The target is a response regulator receiver domain-containing protein from Ekhidna.

Target sequence: MSESKPSLIYLDDEEINLILFREMFKNDFDIFTTTSPHDAIDYVKSNNLDFILTDQLMPIMTGVEFLKELRDGEVAPDSMKVIISGFTQEGEVDSALETKLIDSFVSKPWSYQNLKELLLSRV

Starting antibody Fv, with the heavy and light chains each numbered sequentially: VH: EVQLVQSGAEVKKPGSSVKVSCKASGGDFRNRAISWVRQAPGQGLEWMGVILPVNGTTNYAQKFQGRVTITADESTSTAYMELSSLRSEDTAVYYCARGDDTLTHSALAYWGQGTLVTVSS VL: NFMLTQPHSVSESPGKTVTISCTRSSGNFRRYRVQWYQQRPGSAPTTVIYEKNQRFSGVPDRFSGSIDSSSNSASLTISGLKTEDEADYYCQSRDSSSNRIVFGGGTKLTVL

Predicted structure:
Amino acid sequence: MSESKPSLIYLDDEEINLILFREMFKNDFDIFTTTSPHDAIDYVKSNNLDFILTDQLMPIMTGVEFLKELRDGEVAPDSMKVIISGFTQEGEVDSALETKLIDSFVSKPWSYQNLKELLLSRV
Amino acid sequence: EVQLVQSGAEVKKPGSSVKVSCKASGGDFRNRAISWVRQAPGQGLEWMGVILPVNGTTNYAQKFQGRVTITADESTSTAYMELSSLRSEDTAVYYCARGDDTLTHSALAYWGQGTLVTVSS
Amino acid sequence: NFMLTQPHSVSESPGKTVTISCTRSSGNFRRYRVQWYQQRPGSAPTTVIYEKNQRFSGVPDRFSGSIDSSSNSASLTISGLKTEDEADYYCQSRDSSSNRIVFGGGTKLTVL
């Protein structure tokens, strides 16, 4: 009987980021990727996930807005929430850390090892 | 140090095709998006399309859909842009440009020297 | 589909500060990435600012980028102007619905 890999969703409106993330981490996690925050919400409601990763700057809703929608709907309260962004010191992200809407912020570009260690420290 | 070296200038007749090469050295060729951007004389920058070499995914500007083909060869670290059915309005300097090691592929961090393509009868 | 509008030209004296605007025709600019490029005559463009306000490697700290949500615009600000800053400057953003790149029309900076 094989052990299942930890499960993860990555939401980013730039498809190239999704392709690169999956190629980098496919051996470490059971990965779902989407460019659609609405599809992401539906997937999170239907699946038990260890990690929820999202970009911050997206046109339909920001990563913070996406995660607030999950929290307000009491969806995935035990999943680790991570925002991945190219910005530093953004007030919306800082507030999300302070209120524990997110567990961590990761700046782009990430390293494979550092991001893997961050996520797997919770498993 | 990432460098992008493009093929030399070309003179083409209307109705023909041109294929410009862009050889990358340094960095991780397969995992970085490569865009093509052109600049007509006295004009601004115009994005044509992008390729991600690792799986060959492309996306083209609507204006060039059906006329442009962007390819990549990992074994030579070279990207190619082919533009068909050339018109005099296609006279421009053609640049390849590459994202850096980040996931921010819309940032064109490294630029080739440019290739002048002149379309005249 | 959207457009990025820049002034055709700006000018300012050495040592002074100039701001180059980039206005997005649709969508809230604070939700989109913006890059800025410098192109000197006869040369390929080089990256100055990425992701709104991040300076690319080797770019002096007198270059800065910002977003003004009230006017839905991005700005490139260059303080302590030097004659070497004379160039064309382009803003650039991405159309997330089609995953395509859009450039502004460019701004010629003259340092008098």

Every structure and every effect on binding described here is a computational prediction, not a measurement.

## Design 1

Problem: Is heavy H105Y an upgrade over the starting antibody, our first parent?

Solution: No, it is a predicted downgrade. In CDR-H3, heavy H105 rests against target I16 and L20. With tyrosine there, the complex cannot be modelled reliably, perhaps because the larger ring does not fit. The histidine stays.

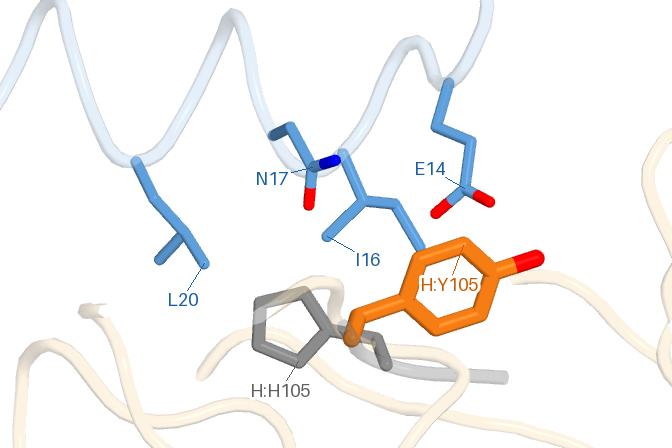
Heavy H105Y near target I16 and L20, with the old side chain gray, the new one orange and target residues blue. The close-ups each come from a single predicted structure, whose polar contacts are dashed; the text goes by what most predictions agree on, which may be fewer bonds.

## Design 2

Problem: Would you keep the heavy N31F variant or drop it?

Solution: Keep it; predicted binding improves. The CDR-H1 asparagine packs only against target L20, whereas phenylalanine also reaches E23 and M24. The ring probably helps by covering more of this partly hydrophobic helical surface. Light R31 also gains a hydrogen bond to the backbone of target I60. This design becomes the parent.

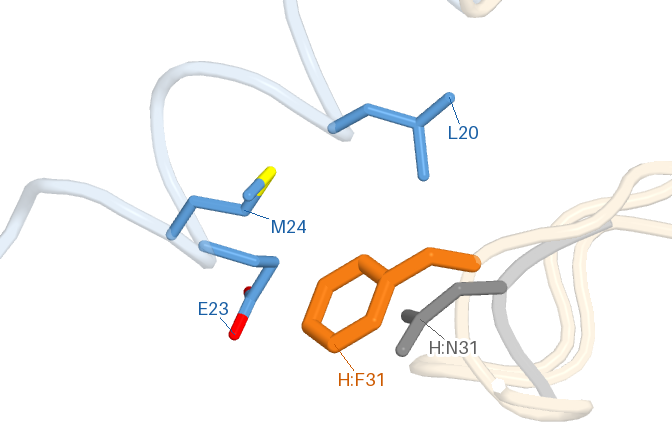
Heavy N31F beside target L20, E23 and M24.

## Design 3

Problem: Is complex formation favoured or disfavoured by heavy T104S?

Solution: Neither; the prediction is about the same. The CDR-H3 threonine only grazes target E14 and N17, and serine grazes N17 alone, so the missing methyl group seems to matter little. Light R31 loses its hydrogen bond to target I60. The parent stands.

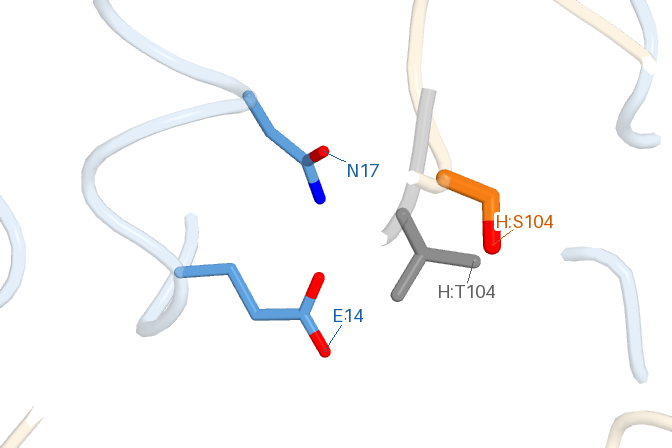
Heavy T104S with target E14 and N17.

## Design 4

Problem: Are heavy T57R, heavy L103M and light R33N together an upgrade?

Solution: No, they are a computed downgrade, and none is kept. Heavy R57 adds a salt bridge to target E15, but heavy M103 gives up the leucine's packing against target L20 and W110. Light N33 loses the arginine's salt bridges to target D13, E14 and D55. These losses plausibly outweigh the gain, though no single mutation can be blamed.

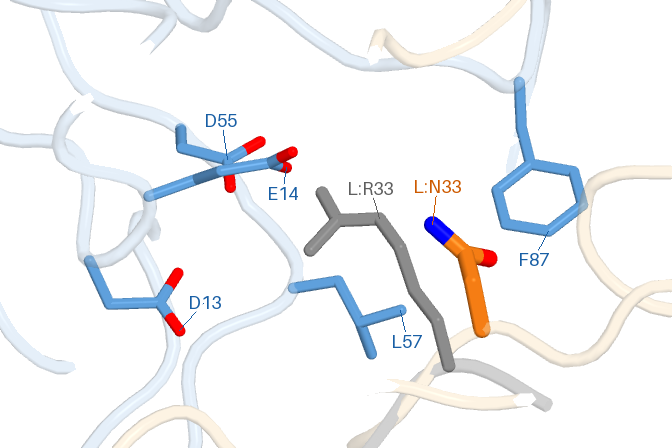
Light R33N among target D13, E14, D55 and L57.

## Design 5

Problem: Would you keep or drop heavy V50S?

Solution: Drop it; predicted binding suffers badly. Heavy V50 in CDR-H2 lies against target I16, and the serine variant has no dependable bound structure. A small polar side chain is probably a poor partner for the hydrophobic isoleucine.

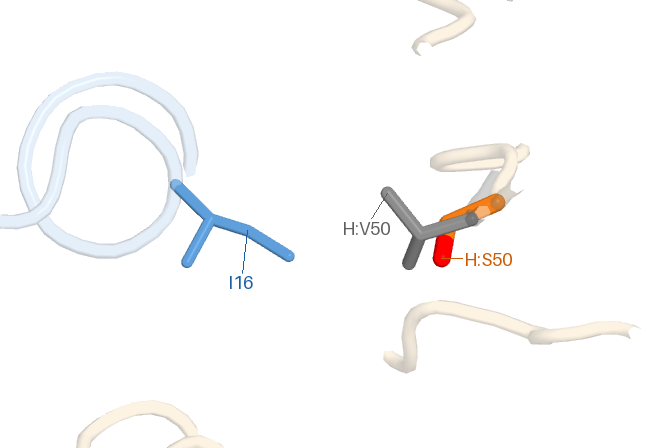
Heavy V50S next to target I16.

## Design 6

Problem: Do heavy F31I, light R33Y and light S96L favour or disfavour the complex?

Solution: They strongly disfavour it in the prediction, so the parent stays. There, heavy F31 covers target L20, E23 and M24, light R33 pairs with target D13, E14 and D55, and light S96 just brushes target P59. The variant cannot be placed with confidence, so contacts cannot tell us which mutation does the damage.

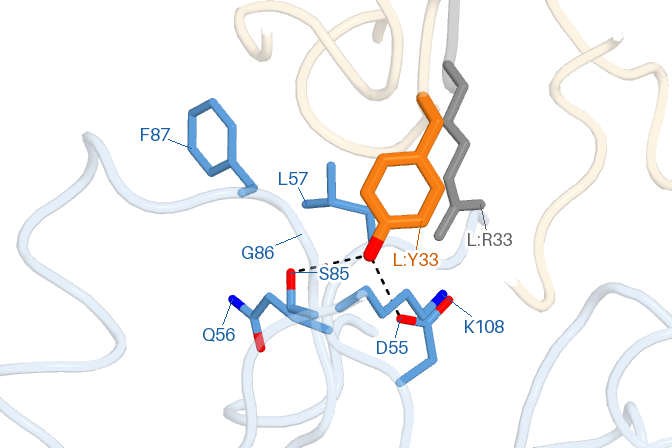
Light R33Y with target D55, L57, S85 and K108.

## Design 7

Problem: Is the combination of heavy L52Y, heavy S106G and light R30K an upgrade?

Solution: No, it is a large predicted downgrade and is set aside. In the parent, heavy L52 nestles against target I16, I19 and L20, heavy S106 hydrogen-bonds to target E14, and light R30 skims target L57. Tyrosine might crowd the hydrophobic patch, or glycine might loosen CDR-H3, but the variant yields no trustworthy structure to check.

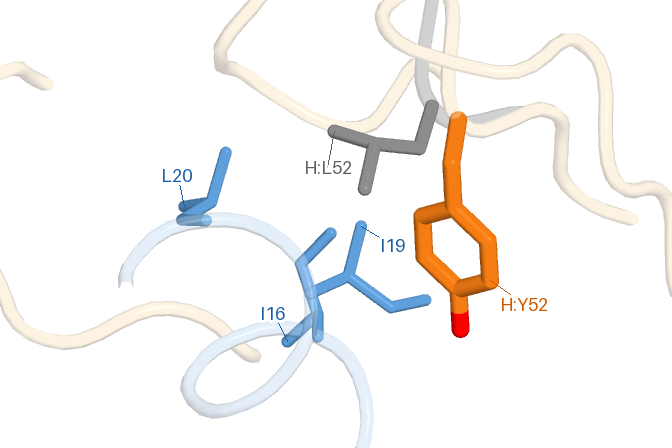
Heavy L52Y beside target I16, I19 and L20.

## Design 8

Problem: Would you keep the heavy S106Y variant or drop it?

Solution: Either way; expected binding hardly shifts. This CDR-H3 position exchanges a hydrogen bond to target E14 for packing against it. Elsewhere, heavy H105 gains a hydrogen bond to target N17 while heavy V50 loses touch with target I16, among other changes that appear to cancel. The serine stays.

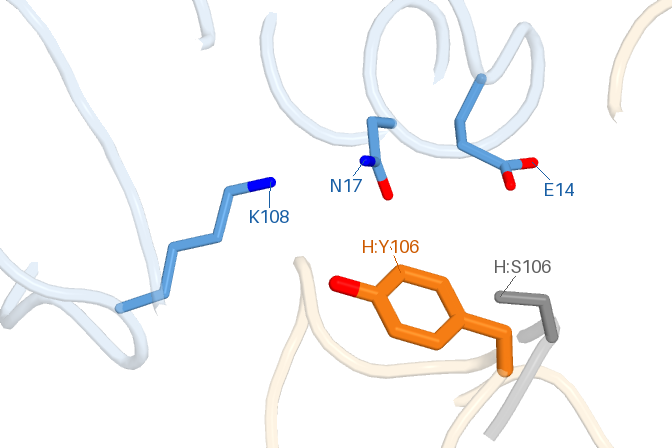
Heavy S106Y near target E14, N17 and K108.

## Design 9

Problem: Is complex formation favoured or disfavoured by light Y50L?

Solution: Neither; it is essentially unaffected in the prediction. Both tyrosine and leucine at this framework position lack a stable contact with the target, which probably explains the tie. Heavy T102 picks up packing against target W110, but the parent is retained.

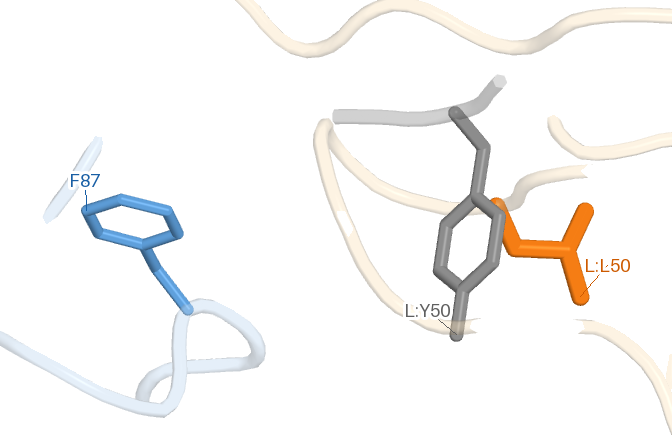
Light Y50L with target F87.

## Design 10

Problem: Are heavy R32S, light R33Y and light Y50R an upgrade over the parent?

Solution: Yes, they are a predicted upgrade, and all carry forward. In CDR-L1, light Y33 replaces the arginine's salt bridges with hydrogen bonds to target D55 and S85, keeps its packing against L57, and removes a positive charge close to target K108. Light R50 now reaches target P109, while heavy S32 only grazes target L20.

Light R33Y was also in design 6, which fared far worse. The accompanying mutations evidently matter, and neither design isolates the tyrosine's effect.

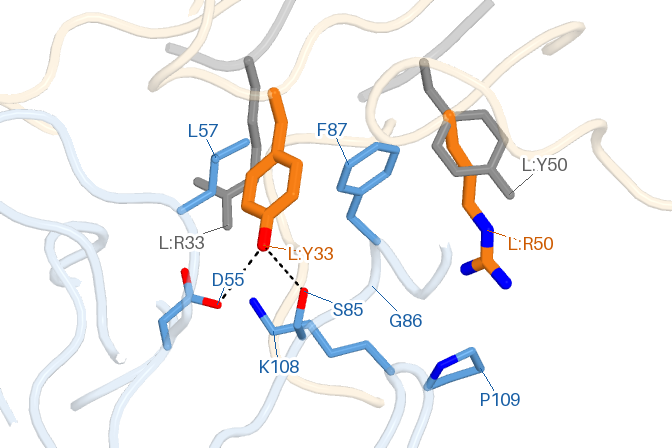
Light R33Y and light Y50R among target D55, S85, K108 and P109.

## Design 11

Problem: Would you keep or drop a variant with heavy G99R, heavy D101F and light R30K?

Solution: Keep it; modelled binding improves, making this the parent. Both CDR-H3 positions previously lacked steady contacts. Heavy R99 now forms a salt bridge with target E14 and a hydrogen bond with N17, and heavy F101 packs against target L20 and W110. Light K30, like the arginine, merely skims target L57. The heavy pair is the likelier source of the gain, matching a positive charge to an acid and a ring to a hydrophobic surface, but neither is tested alone.

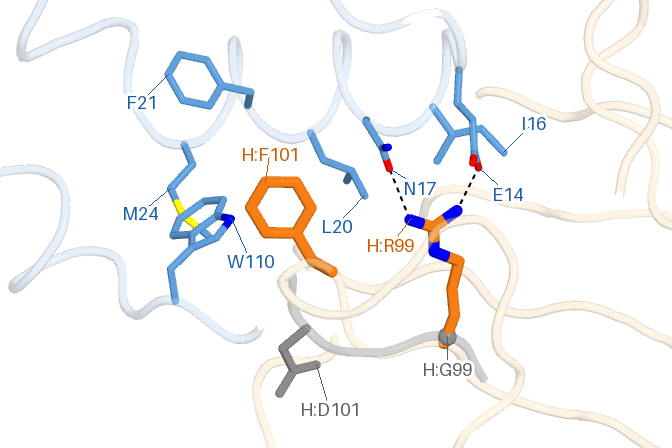
Heavy D101F and heavy G99R with target E14, N17, L20 and W110.

## Design 12

Problem: Do heavy T102Y, light R31N and light Y32L favour or disfavour the complex?

Solution: Neither; computed binding stays level, and the parent stands. Heavy Y102 trades a hydrogen bond to the backbone of target W110 for packing against M24 and W110. Light N31 loses the salt bridge to target E65 but adds contact with L57, and light L32 still rests on target P59. New packing may offset the lost polar contacts.

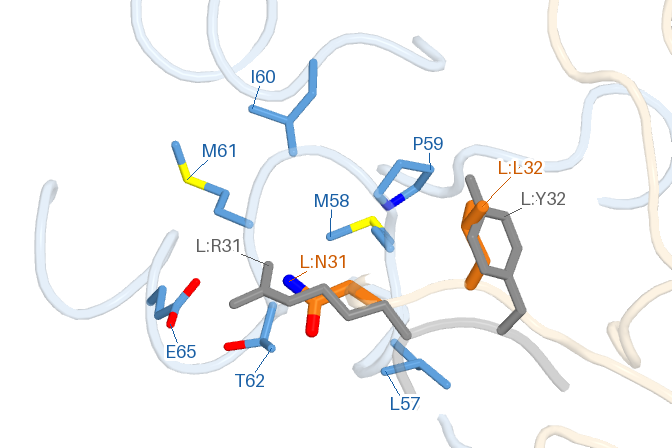
Light R31N and light Y32L near target L57, P59 and E65.

## Design 13

Problem: Is heavy T102I an upgrade for binding?

Solution: No, it is predicted to be a sideways move. Isoleucine lacks the hydroxyl that bonds to the backbone of target W110, and leans on target P109 and W110 instead. Heavy L52 also loses contact with target L20. The exchange looks roughly even, and threonine stays.

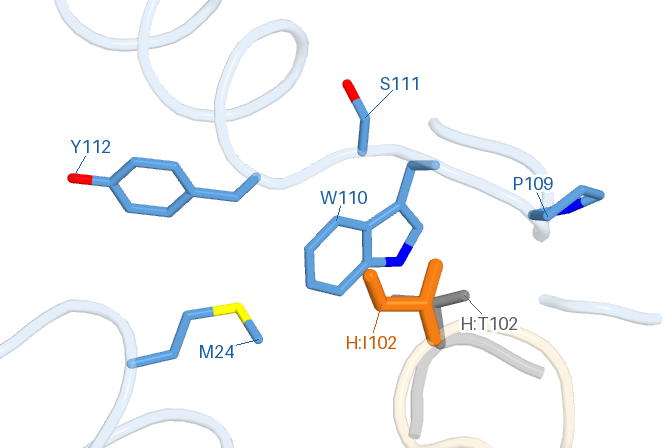
Heavy T102I beside target M24, P109 and W110.

## Design 14

Problem: Would you keep the light Q54T variant or drop it?

Solution: Keep it; binding is expected to improve, and it becomes the parent. Local contacts do not explain why, since this CDR-L2 residue only brushes target G86 before, and G86 and F87 after. The benefit may be indirect: the backbones of heavy F101 and T104 gain hydrogen bonds to target K108, and the backbone of heavy T102 pairs with that of target W110.

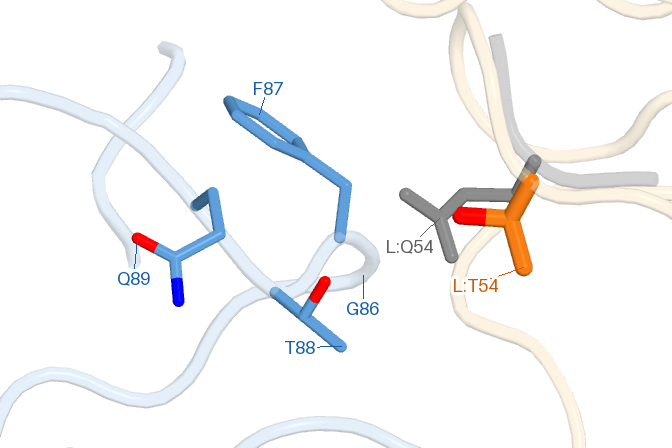
Light Q54T near target G86 and F87.

## Design 15

Problem: Is complex formation favoured or disfavoured by heavy F101N, light R31P and light R94K?

Solution: It is heavily disfavoured in the prediction, and all are dropped. Heavy F101 contacts target N17, L20, F21, M24 and W110, whereas asparagine scarcely reaches P109. Light P31 loses the salt bridge to target E65 and the hydrogen bonds to the backbone of P59 and I60. Light K94 pairs with target E14 but no longer D13, and the antibody shifts on the target. Losing the ring is plausibly costly, though its share cannot be separated.

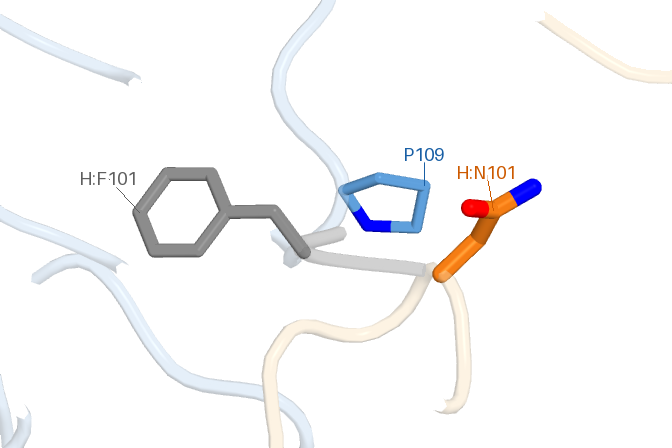
Heavy F101N and target P109, with the old binder laid onto the new pose.

## Design 16

Problem: Are light N28D, R94Y and N99D an upgrade?

Solution: No, they make a sideways move in predicted binding and are not kept. In CDR-L3, light Y94 gives up salt bridges to target D13 and E14, but still packs against E14 and bonds to the backbone of E15. Light D99 loses packing against target I16, and light position 28 has no lasting contact either way. A hydrogen bond gained between heavy S106 and target E14 may help compensate.

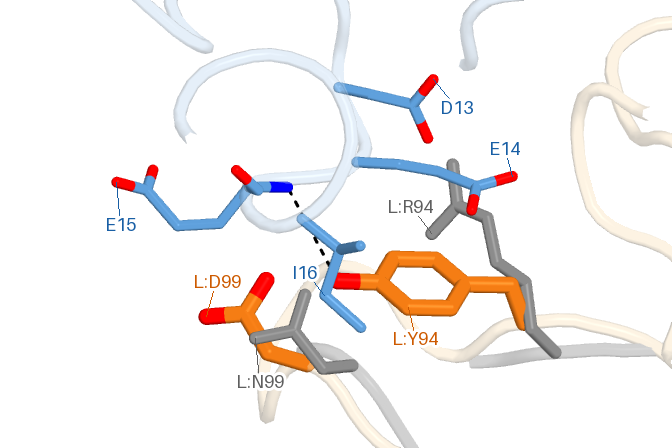
Light R94Y and light N99D with target D13, E14, E15 and I16.

## Design 17

Problem: Would you keep or drop heavy R30T?

Solution: Either way; computed binding barely moves. The CDR-H1 arginine only grazes target E23, and threonine makes no steady contact, so there is probably little to lose. The parent stays.

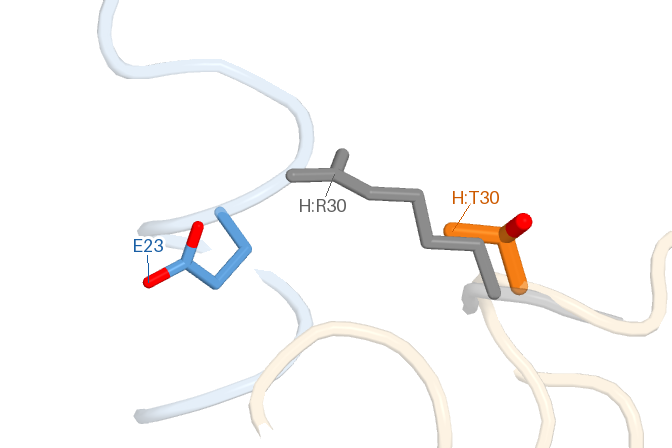
Heavy R30T near target E23.

## What the target wants

Design 14 is the best overall, with predicted binding far better than the start and a confidently modelled interface. It carries heavy N31F, R32S, G99R and D101F, and light R30K, R33Y, Y50R and Q54T.

Its sequence: VH: EVQLVQSGAEVKKPGSSVKVSCKASGGDFRFSAISWVRQAPGQGLEWMGVILPVNGTTNYAQKFQGRVTITADESTSTAYMELSSLRSEDTAVYYCARRDFTLTHSALAYWGQGTLVTVSS VL: NFMLTQPHSVSESPGKTVTISCTRSSGNFKRYYVQWYQQRPGSAPTTVIREKNTRFSGVPDRFSGSIDSSSNSASLTISGLKTEDEADYYCQSRDSSSNRIVFGGGTKLTVL

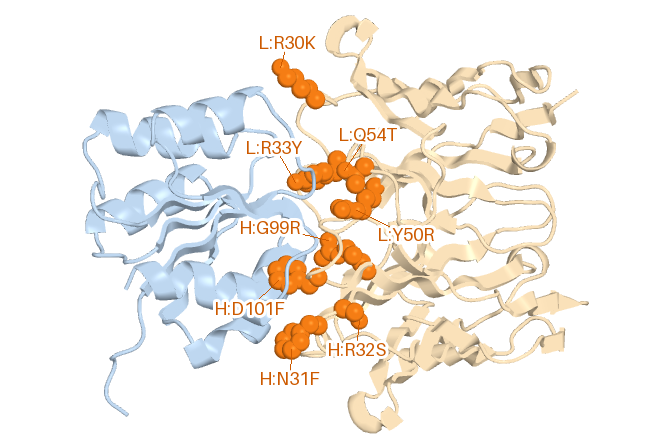
The whole final complex, with the target pale blue, the binder pale orange and side chains that differ from the start as orange spheres.

The predictions favour hydrophobic cover for the target's helical face. Aromatic rings suit heavy 31, over target E23 and M24, and heavy 101, against target L20, F21, M24 and W110. Aliphatic heavy V50 and L52 cover target I16, with the leucine also reaching I19.

Around the target's acidic residues, they favour positive charges and hydrogen-bonding groups. Heavy R99 pairs with target E14, heavy H105 bonds to target D12, N17 and D55, and light Y33 bonds to target D55 and S85. Light R31 and R94 add salt bridges, though each can be replaced in some combinations at little predicted cost. Along the target's K108 to W110 loop, the favoured arrangement has hydrogen bonds from light R50 and the CDR-H3 backbone, the latter perhaps helped indirectly by light T54.

The predictions tolerate the changes tried at heavy 30, 102 and 104. They argue against serine at heavy 50 and tyrosine at heavy 105. Less certainly, because other mutations came along, they also argue against giving up the rings at heavy 31 and 101 or enlarging heavy L52.